# Side-chain substitutions in a minibinder against a Kineosporia LuxR-type regulator

A surface that mixes charges, hydroxyl groups and aromatic rings is a demanding one to bind, because a partner must match its shape while compensating each polar group for the water it loses. The site considered here presents that mixture across helices and loops of a LuxR C-terminal-related transcriptional regulator from Kineosporia. All structures and changes in binding described are computed, not measured.

Target sequence, which may be one domain of the protein: MTTDTAARLEEVRHTFARLRCQAGATSDPEQKDRLHRMSAKLLEGAPPVAKSSFYPQHLTGREIDVLAVVGVGATNNEAAQRLGVSTETVKGYLRTAMHKLQATNRYSAVQSARRLRLIP

Starting minibinder, 93 residues: MSEEENLDEEELEMFKVIKLEGGVLMGKPSDRRKGIKLVRMIKEGKSREELLKEARKIVEEVIKDRPELGEMYEDSIERLNYAVDQILERRKQ

A model of the two together, with the target as the first chain:
């Protein structure tokens, strides 16, 4: 990967996380939806075909938000501050996200979410 | 004498799903008792519609008791609905 390409991917990831955080901070449903649509444009096309299972993988919007923020290097405390929730809430979101993604740690959870095109 | 000690193995497995998804929503014994009621409704064969209505009621009652959890309202609904659907899906196997 070229240095310019790596810099652009990092910028996309930070922009996505910022848009998710802004959407979480707005109470206006139309603005929230607009921000979510903007963030969705930062994903590379349609998401890959998800594998079917008897236990479908479904991440809540807040679980996606936490993964996006953690994915750009935030600590749990930083993620809590950015998302406007407690650190206990962040830990809860990460715990359930890791379980749903069958990930053993937060790093592998982020990598799985990227493969599924839930975050960039 | 907690109601959790009276759960059979199947009920305990279902309740583990609800505790995992619910997180802080299942933090107090009174909250966990509401989760156990939901487990028993599932085992009794209540319809999905009835179960999702009960899940919404649980979220509303927990947040009424602990208003600081209001930041999680929409997510909490999504979580318990997903827990119900996961349990129902597993029972189809």
């Amino acid at each position: 990967m070229t240095t310019d390409t790596a810099a652009r991917l990092e910028e996309v990831r930070h922009t996505f996380a910022r848009l998710r955080c802004q959407a979480g901070a707005t109470s206006d449903p139309e603005q929230k939806d607009r921000l979510h649509r903007m963030s969705a444009k930062l994903l590379e096309g349609a998401p890959p075909v998800a594998k079917s299972s008897f236990y479908p993988q479904h991440l809540t919007g807040r679980e996606i938000d936490v993964l996006a923020v953690v994915g750009v290097g935030a600590t749990n405390n930083e993620a809590a501050q950015r998302l406007g929730v407690s650190t206990e809430t962040v830990k809860g979101y990460l715990r359930t996200a890791m379980h749903k993604l069958q990930a053993t740690n937060r790093y592998s959870a982020v990598q799985s979410a990227r493969r599924l095109r839930l975050i960039p | 004498m907690s109601e959790e000690e009276n759960l059979d193995e199947e009920e305990l497995e279902m309740f583990k799903v609800i505790k995992l998804e619910g997180g802080v929503l299942m933090g107090k014994p009174s909250d966990r008792r509401k989760g156990i009621k939901l487990v028993r409704m599932i085992k009794e064969g209540k319809s999905r519609e009835e179960l999702l209505k009960e899940a919404r009621k649980i979220v509303e009652e927990v947040i009424k008791d602990r208003p600081e959890l209001g930041e999680m309202y929409e997510d909490s609904i999504e979580r318990l609905n997903y827990a119900v659907d996961q349990i129902l899906e597993r029972r189809k196997q």

The binder meets the target through helix 1 (L20, E21), a loop (E71, M72) and helix 4 (D75, E78, R79, Y82). Every substitution is in the binder, and each variant is built on and compared with the template, meaning the best design up to that point.

## 1. R90V

R90, in helix 4, has no persistent contact with the target. With valine in its place, predicted binding goes down. The variant has no reliably modelled pose, and direct contacts do not explain the loss. One possibility is that β-branched valine supports the helix less well than arginine.

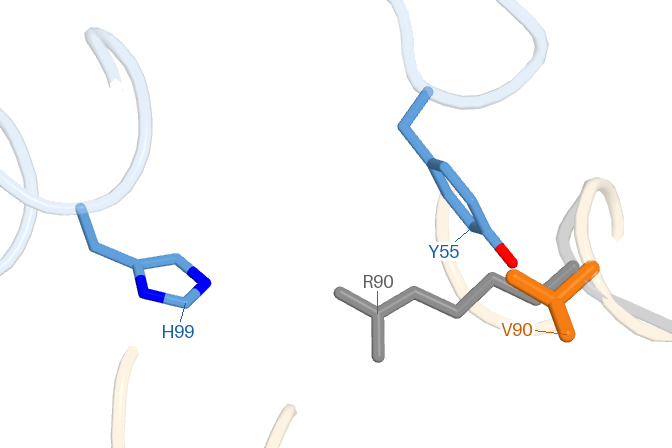
R90V laid onto the template's pose, with the old side chain in gray, the new one in orange and target Y55 and H99 in blue. These views use one predicted model apiece and draw its polar contacts as dashes; only those that persist from model to model count as bonds in the text.

## 2. E78D

E78, in helix 4, hydrogen-bonds to target H58 and rests against target T60. Aspartate keeps the charge with one methylene fewer. Computationally, the variant compares unfavorably with the template. Its placement is uncertain, but the shorter side chain may fail to reach the histidine.

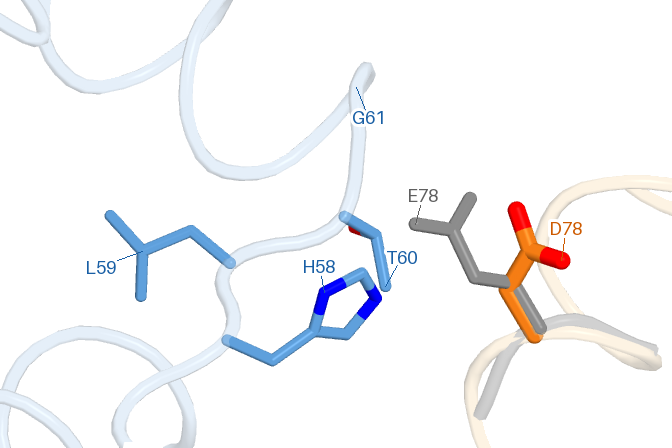
E78D laid onto the template's pose, near target H58 and T60.

## 3. E71Q

Loop residue E71 lies against target V85 and hydrogen-bonds to target T89 and the backbone of target S86. With glutamine here, the modelled complex appears less stable than that of the template. No dependable pose emerges. Since glutamine is nearly the same size, the loss suggests a need for the carboxylate, with its charge and two acceptor oxygens.

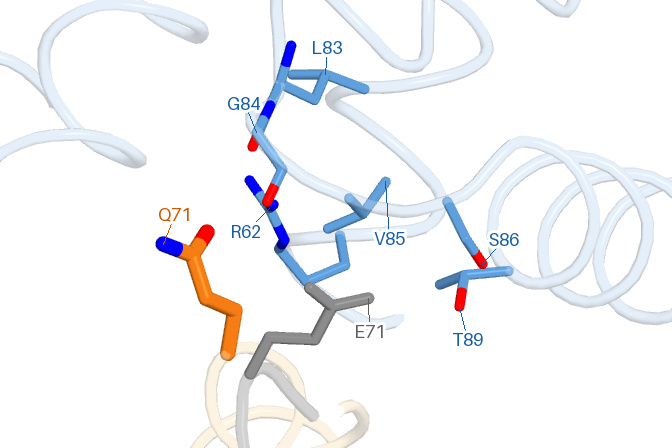
E71Q with target V85, S86 and T89 among the surrounding residues.

## 4. E78R

Arginine reverses the charge of E78, the partner of target H58 and T60. The resulting binder is predicted to engage the target less tightly than the template does. Its contacts cannot be assigned with confidence. Arginine offers donors where glutamate offers acceptors, which may not suit the histidine.

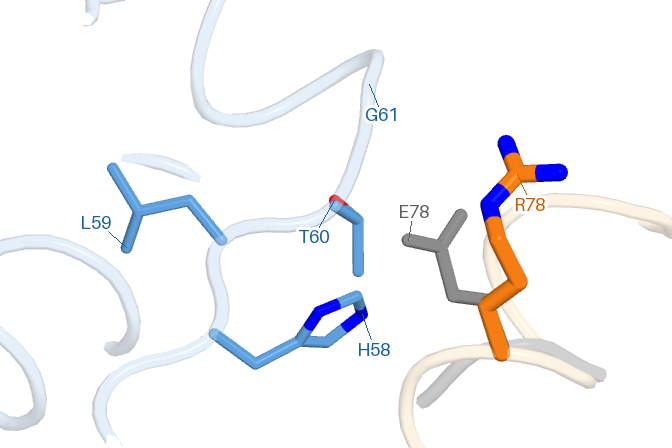
E78R laid onto the template's pose, beside target H58 through G61.

## 5. L20W

L20, in helix 1, leans on target H99, and tryptophan puts a much larger ring system in its place. Predicted affinity is reduced. The model gives no clear binding mode, so crowding by the rigid indole is only a tentative explanation.

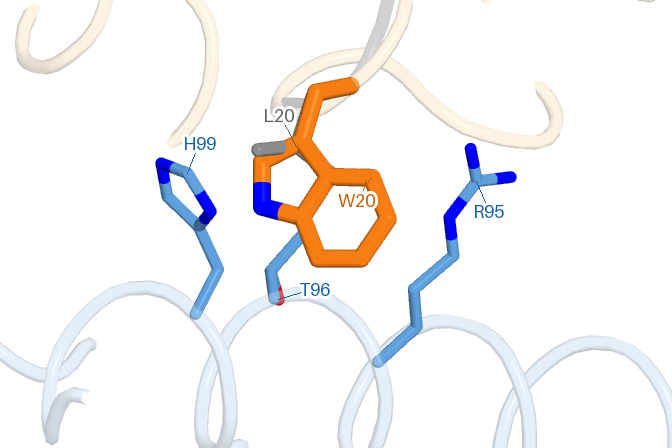
L20W laid onto the template's pose, facing target R95, T96 and H99.

## 6. E71Y

Tyrosine replaces the glutamate that contacts target V85, S86 and T89. There is reason to expect that this makes binding weaker. The variant cannot be placed reliably. As with glutamine, the carboxylate is gone, and a bulky phenol probably cannot reproduce its hydrogen bonds.

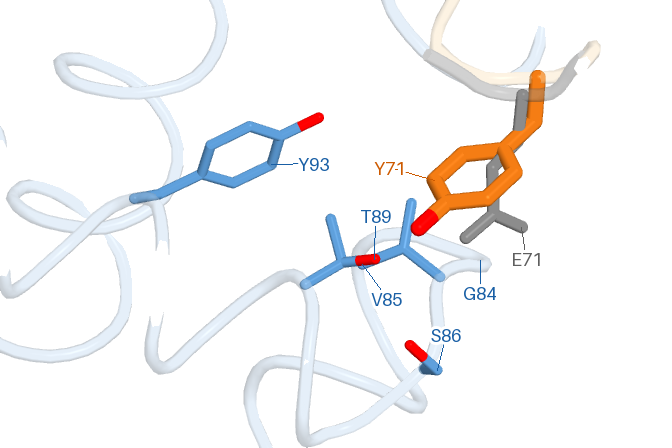
E71Y laid onto the template's pose, near target V85, S86, T89 and Y93.

## 7. D75E

D75, in helix 4, hydrogen-bonds to target T60 and nestles among target T60, R62 and Y93. When it is lengthened to glutamate, computed binding goes down. No well-defined pose results. The charge is conserved, so the extra methylene probably carries the carboxylate out of position.

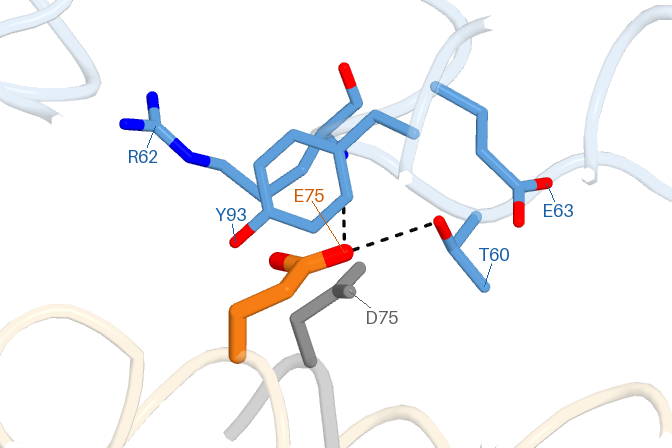
D75E with target T60, R62, E63 and Y93.

## 8. D75P

Proline replaces the same aspartate beside target T60, R62 and Y93. In the calculation, this binder fares worse than the template, and its docking is unresolved. Proline lacks both a side-chain acceptor and a backbone NH, so it plausibly sacrifices the bond to the threonine and disturbs helix 4.

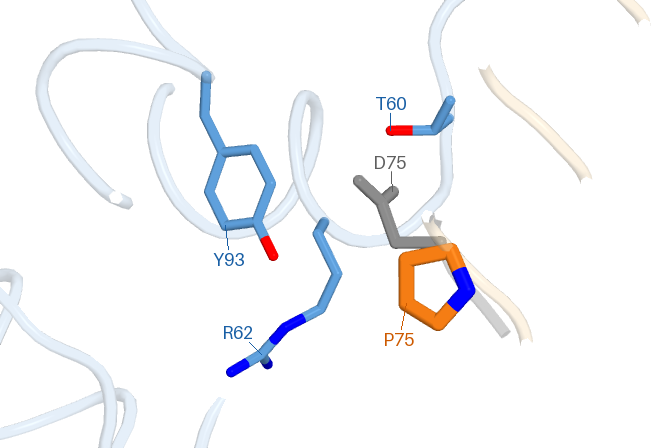
D75P laid onto the template's pose, with target T60, R62 and Y93.

## 9. D75T

Threonine offers a neutral hydroxyl where D75 bonds to target T60. The predicted complex appears less stable than that of the template, and its geometry is in doubt. Taken together, the substitutions at this position suggest that both the length and the carboxylate of aspartate matter.

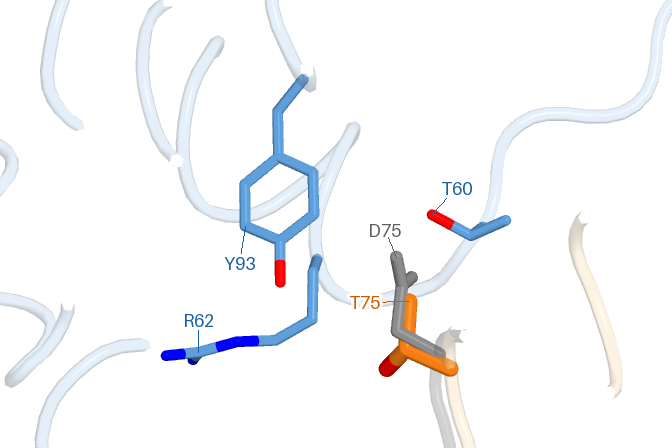
D75T laid onto the template's pose, among target T60, R62 and Y93.

## 10. L20R

The leucine touching target H99 becomes a long, flexible cation. This binder is predicted to engage the target far more tightly than the template does, and L20R is carried forward.

R20 itself makes no lasting contact. Elsewhere, binder E74 gains a salt bridge to target K32, binder E21 loses its bridge to target K100, and binder D75 comes near the like charge of target E63. These mixed changes do not readily explain so large a gain. Arginine may tolerate a solvent-exposed position better than either leucine or tryptophan.

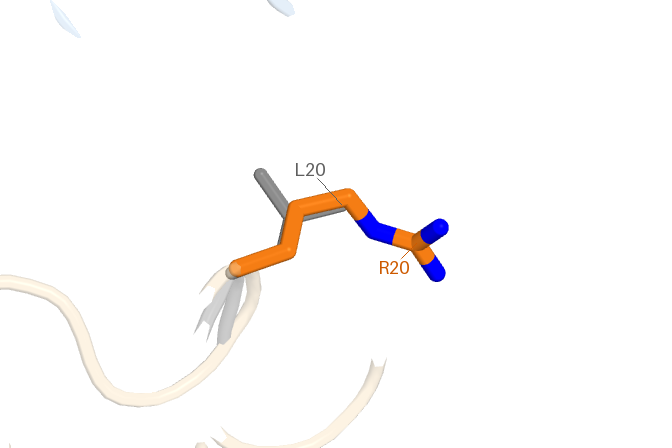
L20R with the old binder laid onto the new pose and no target residue near enough to draw.

## 11. G27E

G27 lies in a loop and has no regular partner on the target. With glutamate here, computed affinity is reduced. E27 finds no steady partner either, while binder R79 now sits close to target K100. Repulsion between these cations, or the loss of glycine's backbone freedom, may be responsible.

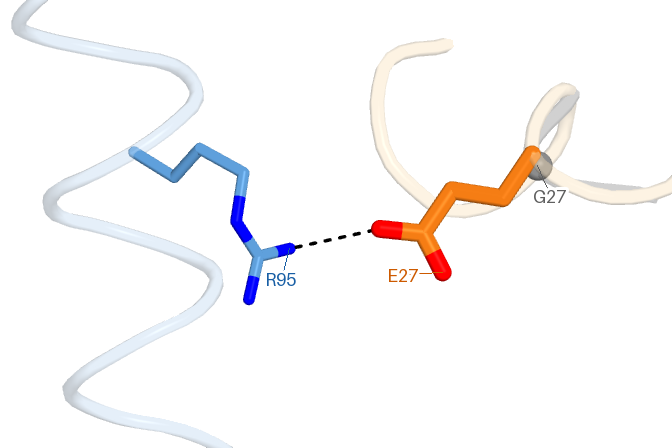
G27E near target R95, with the old binder laid onto the new pose.

## 12. R79H

R79, in helix 4, forms a salt bridge with target E63. Replacing it with histidine is expected to make binding far weaker. No trustworthy pose is obtained. A mostly neutral, rigid imidazole probably gives up the bridge without placing its nitrogens where they could compensate.

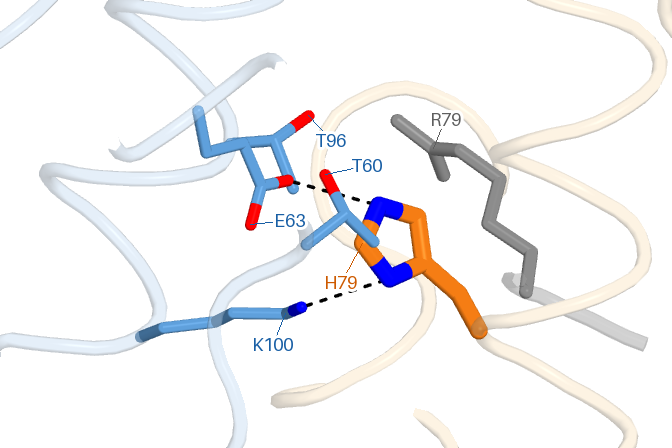
R79H with target T60, E63, T96 and K100.

## 13. R79N

The arginine paired with target E63 becomes a short, neutral amide. The modelled complex appears far more stable than that of the template, and L20R+R79N becomes the new template.

N79 hydrogen-bonds to both E63 and K100 of the target, and the pose shifts. Binder R20 now lies against target K100, binder E21 regains its salt bridge to that lysine, and binder V24 meets target G92. Binder D75 is no longer close to target E63. In exchange, binder M72 leaves target T89, and the bridge from binder E74 to target K32 is lost.

A compact amide that both donates and accepts hydrogen bonds probably suits a position between an acid and a lysine. Arginine complements only the acid, and histidine presumably has the wrong geometry. The rearranged contacts may also contribute.

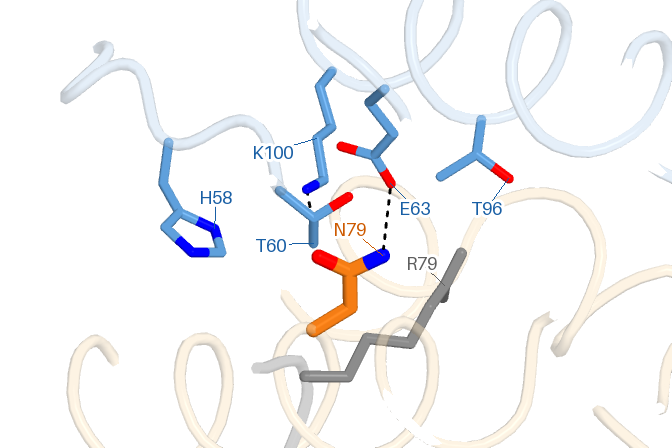
R79N with target H58, T60, E63, T96 and K100.

## 14. Q86E

Q86, in helix 4, only grazes target P56, and glutamate adds a charge at similar size. Computationally, the variant binds comparably to the template, which is retained. E86 makes fuller contact with the proline, but this peripheral packing seems to add little.

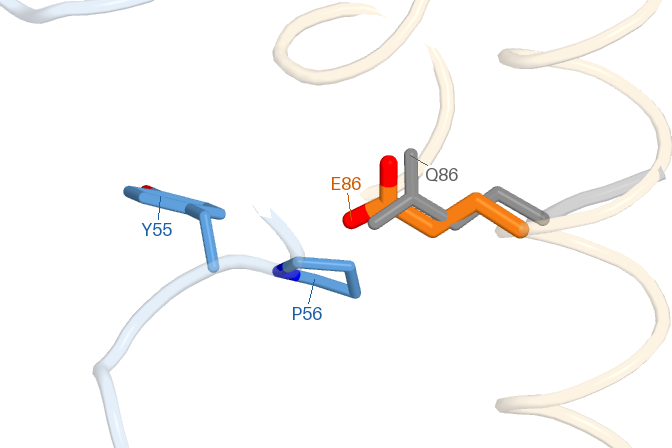
Q86E beside target Y55 and P56.

## 15. E78D

In the present template, E78 hydrogen-bonds to target H58 and lies against target H58 and T60. The binder bearing aspartate is predicted to hold the target less tightly. D78 loses the hydrogen bond and only brushes both residues. The same substitution is thus unfavorable in two backgrounds, which supports reach as the explanation.

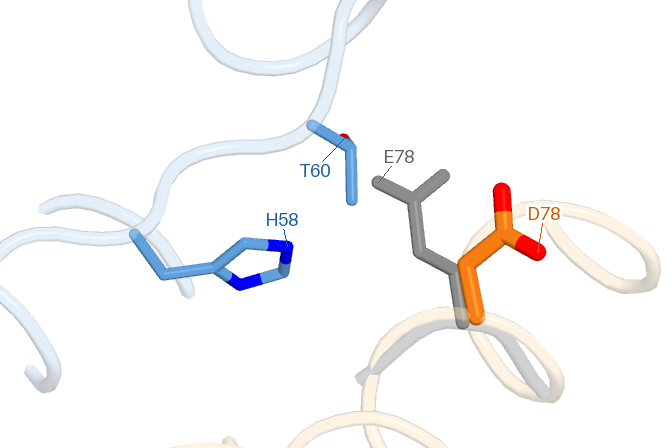
E78D with target H58 and T60.

## 16. E68I

Loop residue E68, in marginal contact with target T89, becomes a branched hydrophobic residue. Predicted affinity is greatly reduced. The binder adopts a different pose, with I68 against target V12, outside the original site. Losing so faint a contact hardly explains this, although isoleucine may alter the loop or favor a competing orientation.

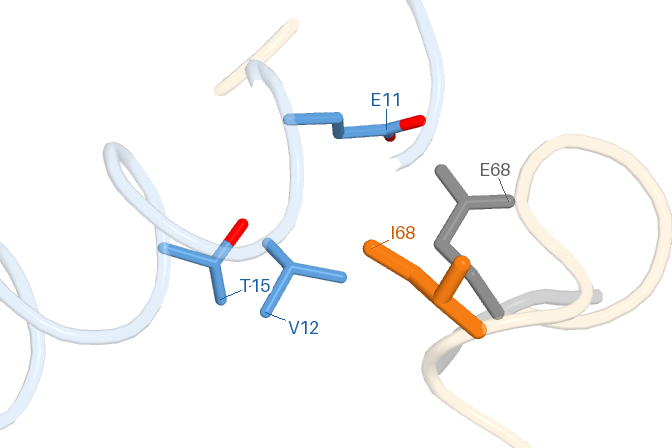
E68I near target E11, V12 and T15, with the old binder laid onto the new pose.

## 17. E71L

E71 now hydrogen-bonds to target T89 and to both the side chain and backbone of target S86, while packing against target V85 and T89. There is reason to expect that leucine makes binding far weaker. L71 preserves the packing and a backbone hydrogen bond to target Y93, but loses the side-chain hydrogen bonds. Together with the glutamine and tyrosine results, this points to the carboxylate as the important feature.

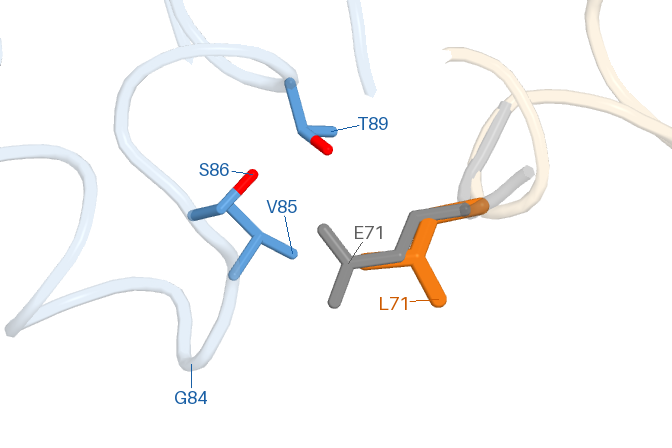
E71L with target G84, V85, S86 and T89.

## 18. M72P

Loop residue M72 rests on target G92 and Y93. With proline in its place, predicted binding goes down sharply, and no convincing pose remains. Proline probably cannot cover the same surface, and its constrained backbone may also displace the neighboring binder residue E71.

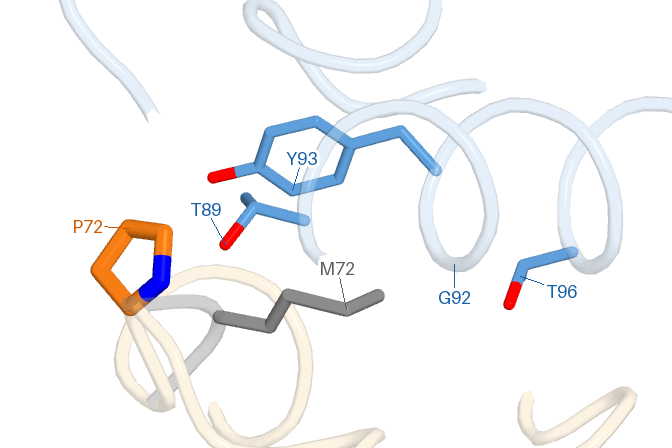
M72P with target T89, G92, Y93 and T96.

## The best design and what the target favors

The best design is L20R+R79N. It is predicted to bind far better than the starting minibinder, and its interface is modelled with confidence.

Final sequence: MSEEENLDEEELEMFKVIKREGGVLMGKPSDRRKGIKLVRMIKEGKSREELLKEARKIVEEVIKDRPELGEMYEDSIENLNYAVDQILERRKQ

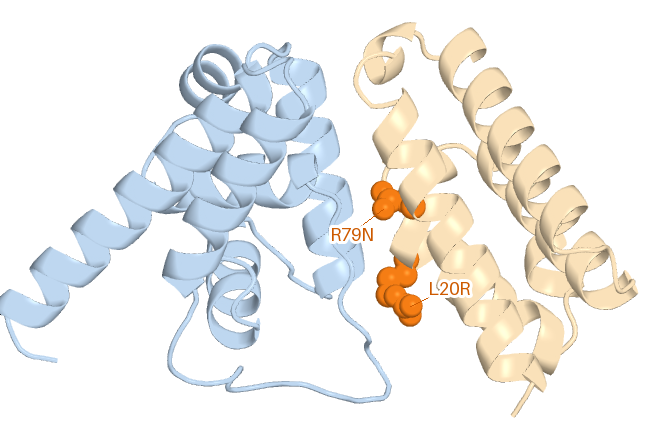
The final complex, with the target in pale blue, the binder in pale orange and the side chains changed by L20R+R79N as orange spheres.

The predictions favor a largely polar interface with closely matched side-chain lengths. Binder position 71 calls for glutamate, which bonds to target S86 and T89. Position 75 prefers the shorter aspartate, which bonds to target T60 and Y93 beside target R62, and position 78 needs the reach of glutamate to meet target H58. At position 79, asparagine serves both target E63 and K100. At position 20, arginine outperforms the hydrophobic residues tried, although its benefit may be indirect.

Binder M72 supplies packing over target G92 and Y93, but has been compared only with proline. Binder E21, V24 and Y82 complete the modelled interface, meeting target K100, the helix around target T96, and target H58, respectively. Their individual importance is untested.

The predictions disfavor neutralizing or resizing the three central acids, placing proline at 72 or 75, and using tryptophan at 20 or histidine at 79. They also caution against assuming that a residue with little or no target contact is free to change, since G27E, E68I and R90V all lower computed binding.